Designing a minibinder against an Entotheonella phosphatase-domain protein

The target is the phosphotyrosine protein phosphatase I domain-containing protein from Entotheonella.

Target sequence: MIAMPQPPSTVLFLCSGNYYRSRFAEHLFNTSIELTGLSWTADSRGLIVDRLDSNMGPISRHTLNGLAERGISVPEPPRFPIQLRESDLATANLIIAIKEAEHRPMLTKRFPKWPDHVEYWHIHDIDLALPTDTLTALTREVTQLIERLQTQTT

Starting binder sequence: MDYLDDNSFFSADASKLSEKYKDAQKEYLKNARSFLESIGIENEEESDAYLLDLIQQFNAYLLADDLKPGDTIESSIEYNGKKHSFKFTISEEQ

The predicted pose of the binder on its target:
């Protein structure tokens, strides 16, 4: 008889379109967490994918370039953006929205039970910050998150 | 895909929705300025940064759903370690 391994704990990264910032956070987390031995994995969703006029995808050039600069490859073919469902929120162990000013209102309108159960970061999109600045800030936040998880698991 | 497509897509959608609700946005800004004053934010640079944040919250509400007259939205900021909120009701277009 073989003991069944427990599934990893999950972090769910949210942004508006699931095209750029949340995809970078997901891939950076999943690559970086492997170095720790922690049983965690990341996924990501978009809060308003269904409202955007889009065959936009599958993933932002800025995300791919930022990951490549950090030695991270995305599996090909990369998936397209995925619309957030309430079941995604209910199953995640940790939910992180990349920019509170955008994402708390979207959560409030579309998933009204959930805004106070989400951790918020404050990382601007391309309209207010250059990609290099945005991805550097995201890298800092993901790194700090992993350090926090390591501290909790001793 | 090039840099301009990414930037134009998100910015253009927000601008189009803001234009449709132009009068409501102006009234929201007036209320947002009064709100910031009421909690003691008087430094011009600090006030402008919070106002930008509040404008982004308004635009995010519009992107998330079509708002109609009578709908109420709640906006908030963190100042001096405390969360401060105000409610705004969408008025009819003139």
């Amino acid at each position: 008889m073989i003991a069944m391994p427990q599934p990893p704990s999950t972090v769910l990264f949210l942004c508006s379109g699931n095209y750029y910032r949340s995809r970078f956070a997901e891939h950076l987390f999943n690559t970086s967490i492997e170095l720790t031995g922690l049983s965690w994995t990341a996924d990501s969703r978009g809060l308003i994918v269904d409202r955007l006029d889009s065959n936009m995808g599958p993933i932002s050039r800025h995300t791919l370039n930022g990951l490549a600069e950090r030695g991270i490859s995305v599996p090909e073919p990369p998936r397209f953006p995925i619309q957030l469902r309430e079941s995604d929120l209910a199953t995640a162990n940790l939910i992180i929205a990349i920019k509170e000013a955008e994402h708390r209102p979207m959560l409030t309108k579309r998933f009204p039970k959930w805004p106070d159960h989400v951790e918020y970061w404050h990382i601007h999109d391309i309209d207010l910050a250059l990609p290099t600045d945005t991805l550097t800030a995201l890298t800092r936040e993901v790194t700090q998150l992993i350090e926090r998880l390591q501290t909790q698991t001793t | 895909m090039d840099y301009l497509d990414d930037n134009s897509f998100f910015s253009a959608d927000a601008s189009k929705l803001s234009e449709k609700y132009k009068d409501a946005q102006k009234e929201y800004l007036k209320n947002a300025r009064s709100f910031l004053e009421s909690i003691g934010i008087e430094n011009e640079e600090e006030s402008d940064a919070y106002l930008l944040d509040l404008i982004q919250q308004f635009n995010a509400y519009l992107l998330a759903d079509d708002l109609k007259p009578g709908d109420t939205i709640e906006s908030s900021i963190e100042y001096n370690g405390k969360k401060h909120s105000f409610k705004f009701t969408i008025s009819e277009e003139q």

Every structure and binding outcome here comes from prediction, not measurement.

Q: What is the net effect on binding when the starting binder takes Asp6Ala and Ala64Leu?

A: A large predicted loss. Beforehand, the binder's loop residue Asp6 hydrogen-bonds to target Tyr19 and Ser60, while Ala64, on its second helix, nestles against target Met106, Lys109 and Arg110. The variant cannot be placed reliably. Leucine may be too bulky for that spot, but this round cannot separate the substitutions. Both are dropped.

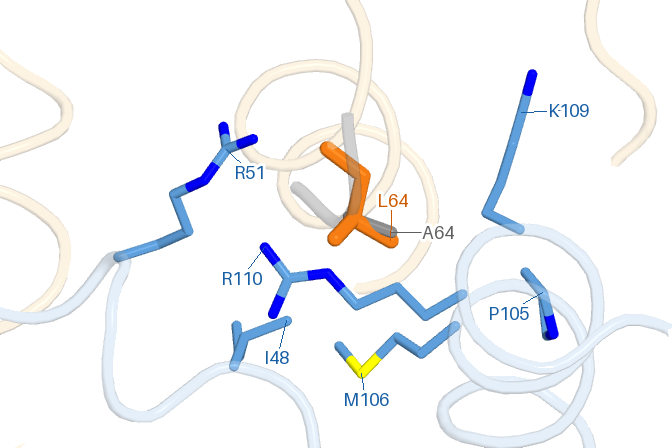
Ala64Leu, with the old side chain gray, the new one orange, and target residues including Met106, Lys109 and Arg110 blue. Only one of the repeated predictions is pictured each time, with dashes for its possible hydrogen bonds; the discussion ignores those that don't recur across predictions.

Q: Could you say whether Asp6Gln is a favourable change for binding?

A: It is predicted to be neutral. Glutamine gives up the hydrogen bonds to target Tyr19 and Ser60 and finds no lasting partner, which suggests those bonds contribute little. The starting design stays.

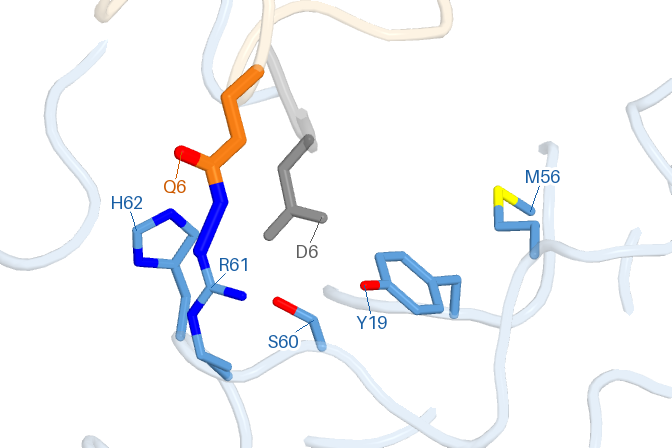
Asp6Gln, with target Tyr19, Ser60 and His62.

Q: How do Phe10Leu and Ser91Pro together change affinity?

A: They raise predicted affinity, giving a new best design so far. Both lie in binder loops. Phe10 grazes target Gly17, Leu52 and Asp125, and the smaller leucine grazes target Ser16, Ile48 and Asp125. Position 91 has no stable contact either way. Binder Asp6 loses its hydrogen bonds, and binder Asp65 its salt bridge to target Arg51, so the contacts do not explain the gain.

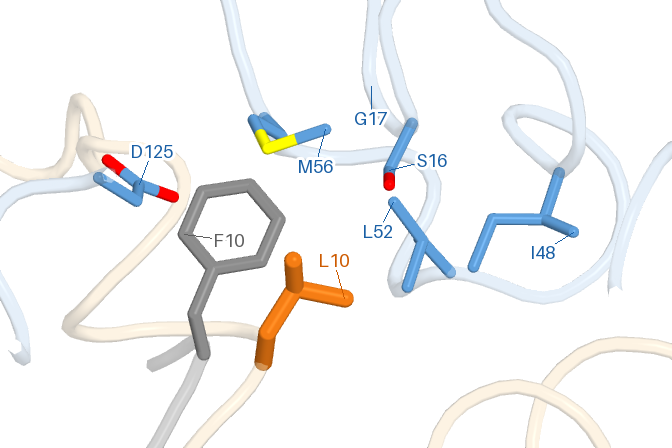
Phe10Leu, with target Ser16, Gly17, Ile48, Leu52 and Asp125.

Q: Could you tell me whether Leu10Pro with Lys83Glu is likely to hurt the interaction?

A: Yes, it is predicted to hurt, and neither is kept. Binder Lys83, on a strand, lies near the similarly charged target Arg104; glutamate removes that pairing but gains no steady contact. Pro10 brushes only target Asp125. Proline's rigid backbone may distort the loop, though either substitution could be responsible.

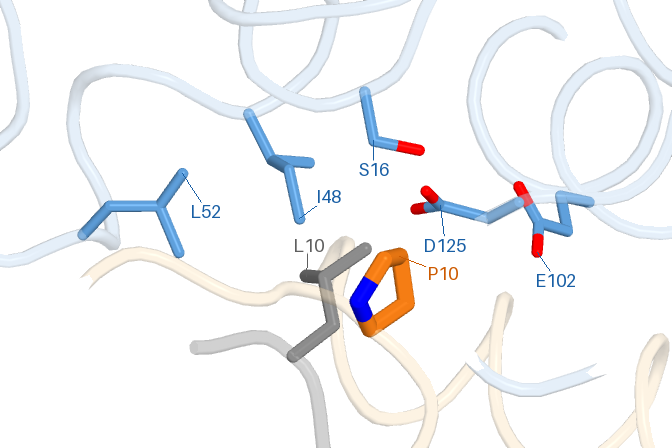
Leu10Pro, with target Ser16, Ile48 and Asp125.

Q: What is the effect of Tyr61His on binding?

A: Negative, and by a wide predicted margin. On the binder's second helix, Tyr61 rests against target Pro105 and Lys109; with histidine, no dependable binding arrangement emerges. The smaller, more polar ring probably covers the proline ring and lysine's hydrocarbon stem less well. Tyrosine stays.

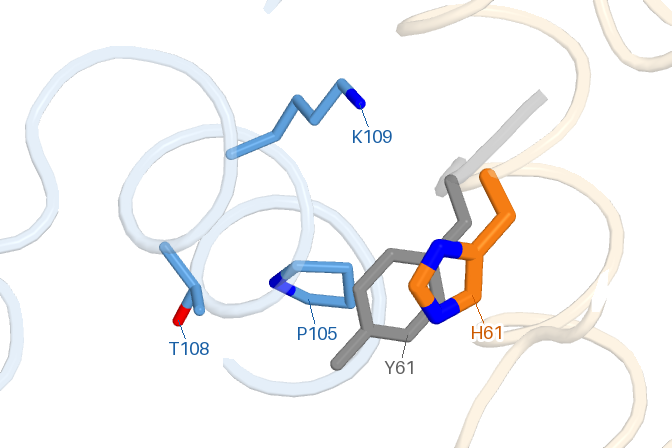
Tyr61His, with target Pro105, Thr108 and Lys109.

Q: True or false: the variant with Asp5Lys and Asp65Ser binds less tightly than the best design so far.

A: False; it is predicted to bind more tightly, and both carry forward. Binder Asp5 skims target His62 from a loop, whereas Lys5 has no regular partner. Just past the second helix, Ser65 lies against target Lys109 as aspartate did. These contacts offer no clear reason for the improvement, and this round alone cannot assign credit.

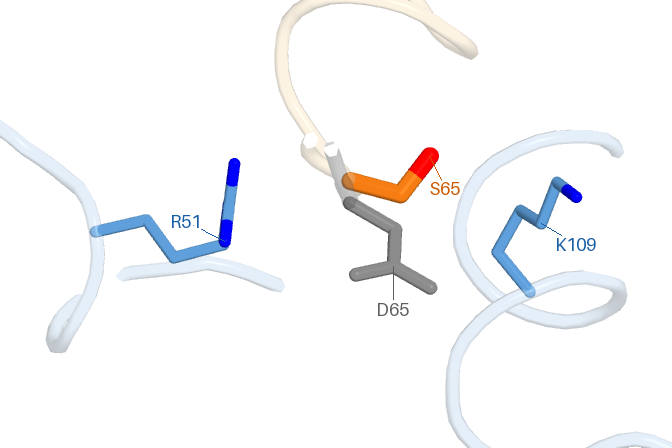
Asp65Ser, with target Arg51 and Lys109.

Q: What is the net effect of adding Ser65Glu to the best design so far?

A: A large loss in predicted binding, so serine stays. Serine touches target Lys109, and glutamate might seem a natural partner for that positive charge, yet the binder's placement becomes uncertain. Perhaps a long side chain fits poorly here, whatever its charge offers.

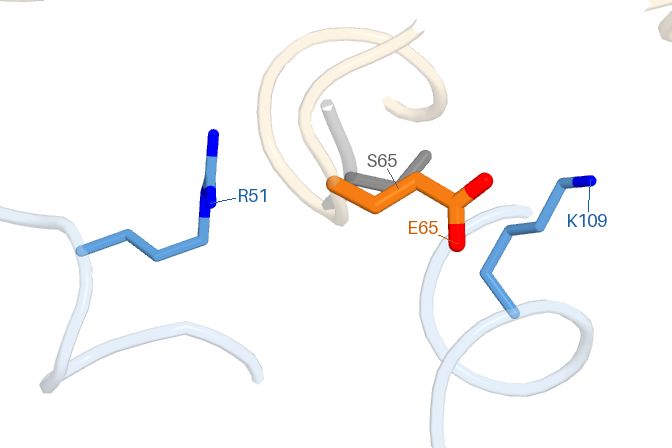
Ser65Glu, with target Arg51 and Lys109.

Q: May I ask whether Asp2Gly with Gln56Lys is favourable?

A: No, the prediction is strongly unfavourable, and both are discarded. Binder Asp2, in a loop, lightly touches target Arg61, while Gln56, on the second helix, skims target Lys99, Ala101, Asp127 and Leu128. The variant has no trustworthy pose. Lysine could repel target Lys99, although the glycine may also matter.

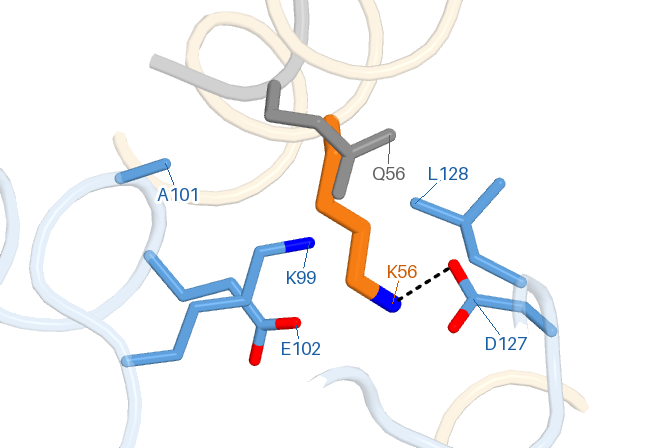
Gln56Lys, with target Lys99, Ala101, Asp127 and Leu128.

Q: How does combining Phe9Tyr and Ser65Phe change affinity?

A: It lowers computed affinity sharply, so neither is retained. The binder's loop residue Phe9 contacts target Tyr19, Leu52 and Met56; the more polar tyrosine keeps only Leu52. Binder Phe65 reaches target Pro105 as well as Lys109. Despite some new contacts elsewhere, binder Gln57 and Ala60 lose target Pro105, and Ala60 also loses target Met106. The bulky ring at 65 may pry the helix away, but it is not tested alone.

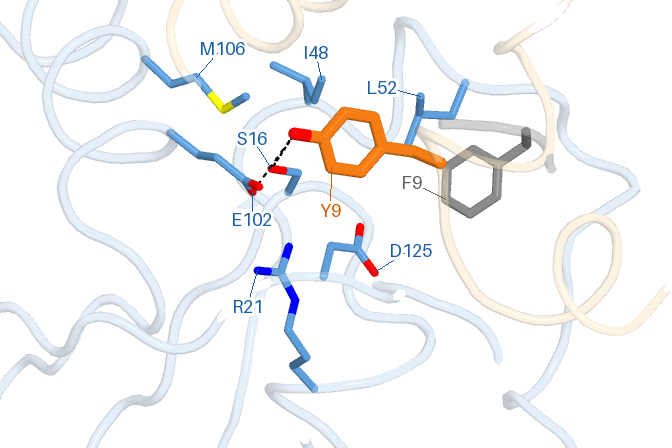
Phe9Tyr, with target residues including Ile48 and Leu52.

Q: Would you expect Ser65Asp to hurt the interaction?

A: Yes, modelled binding weakens, and serine remains. Either residue meets target Lys109. Binder Ala64 gains a backbone hydrogen bond to target Arg110, while binder Asp6 loses a salt bridge it had formed with target Arg61. Because binder Lys5 is unchanged, this reversal shows that serine itself helps, perhaps by being small and uncharged.

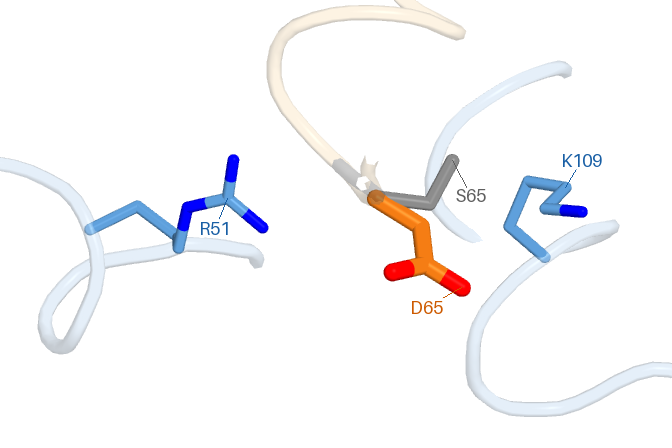
Ser65Asp, with target Arg51 and Lys109.

Q: What is the effect of Leu4Met with Ala64Leu?

A: Negative, with a steep predicted drop. The binder's loop residue Leu4 has no persistent contact, whereas Ala64 sits against target Met106 and Arg110. As in the first round, a variant bearing Leu64 cannot be placed with confidence. The repetition points to crowding, without isolating it. Neither substitution is kept.

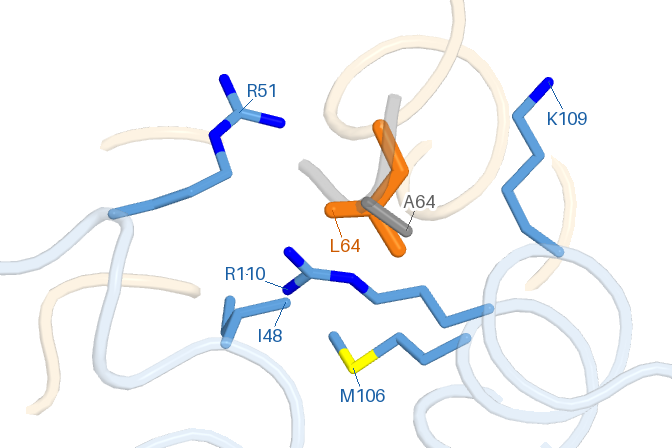
Ala64Leu, with target Arg51, Met106 and Arg110.

Q: True or false: Ala64Phe with Ser65Glu makes the best design so far bind less tightly.

A: True, far less tightly in the prediction, and both are rejected. The small original residues lie against target Met106, Arg110 and Lys109; their replacements yield no convincing complex. Ser65Glu is already very damaging alone, so we learn little about phenylalanine itself.

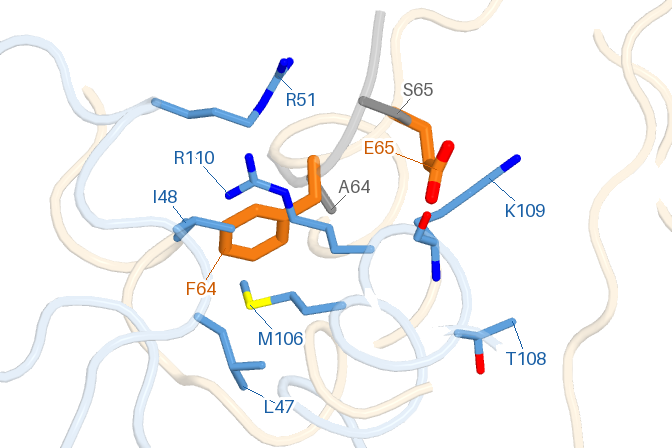
Ala64Phe and Ser65Glu laid onto the earlier design's pose, with target Met106, Lys109 and Arg110.

Q: What is the net effect on binding of Ser18Leu?

A: A predicted gain, making this the best design so far. Position 18, on the binder's first helix, has no steady target contact before or after, but the pose shifts. Binder Phe9 and Ser11 form backbone-to-backbone hydrogen bonds with target Asp53 and Arg51 respectively, and binder Ala14 settles against that arginine. Binder Asp6 loses its salt bridge, Phe9 leaves target Leu52, and binder Leu63 leaves target Met106. Leucine favours helices more than serine does, so it may help indirectly by positioning the preceding loop.

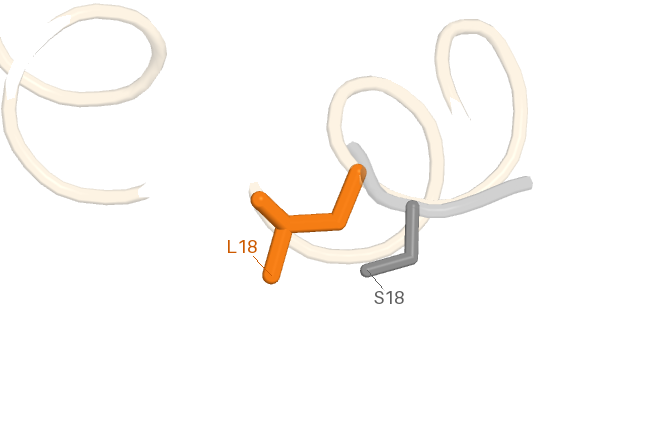
Ser18Leu, with the old binder laid onto the new pose and no target residue near enough to draw.

Q: Could you say whether Leu4Phe is a favourable change?

A: Neither favourable nor harmful, by prediction. The ring reaches target Ser16 and Ile48, where leucine has no lasting contact, but extra packing from this loop apparently adds little. Leucine stays.

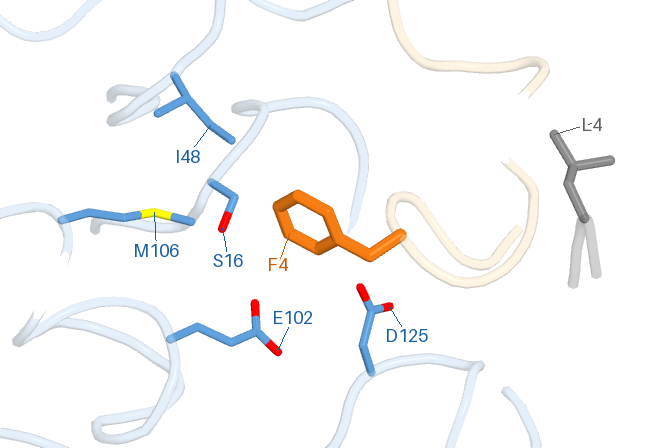
Leu4Phe, with the old binder laid onto the new pose and target residues including Ser16 and Ile48.

Q: How does Ala60Gly change affinity?

A: Predicted affinity is about unchanged, and alanine is retained. On the binder's second helix, its methyl group fits against target Glu102, Pro105 and Met106, which glycine only grazes. The pose shifts: binder Phe9 and Ser11 lose their backbone pairing, while binder Asp13 hydrogen-bonds to the backbone of target Asp53 and binder Tyr61 reaches target Thr108. These gains may offset the losses.

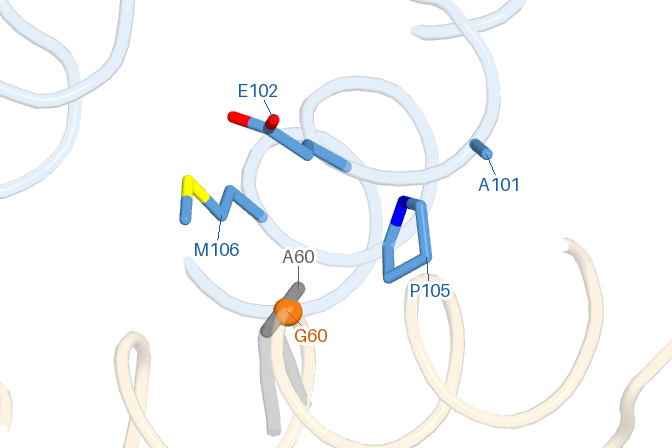
Ala60Gly, with target Glu102, Pro105 and Met106.

The best design overall carries Asp5Lys, Phe10Leu, Ser18Leu, Asp65Ser and Ser91Pro. It is predicted to bind far better than the start, with a confidently modelled interface.

Final binder sequence: MDYLKDNSFLSADASKLLEKYKDAQKEYLKNARSFLESIGIENEEESDAYLLDLIQQFNAYLLASDLKPGDTIESSIEYNGKKHSFKFTIPEEQ

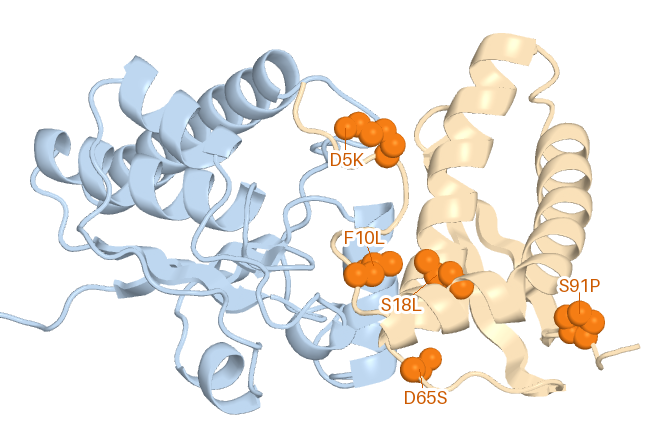
The final complex, with the target pale blue, the binder pale orange, and side chains that differ from the start as orange spheres.

The predictions favour a binder helix laid along the target's helical surface from Ala101 to Arg110. They prefer tyrosine to histidine at binder position 61, over target Pro105 and Lys109, and small, neutral serine at 65. Alanine looks safest at 64, beside target Met106 and Arg110, while 60 accepts alanine or glycine. Earlier on that helix, binder Asp53 forms a salt bridge with target Lys99, and binder Gln56 hydrogen-bonds to target Lys99 and Asp127.

In a second patch, binder Phe9 and Ser11 pair with the backbone of target Asp53 and Arg51, and Phe9's ring covers target Met56. Leucine at binder position 18 appears to support this from a distance. The predictions argue against acidic residues at 65 and, less certainly because the evidence comes from paired substitutions, against bulk at 64, phenylalanine at 65, lysine at 56, tyrosine at 9 and proline at 10.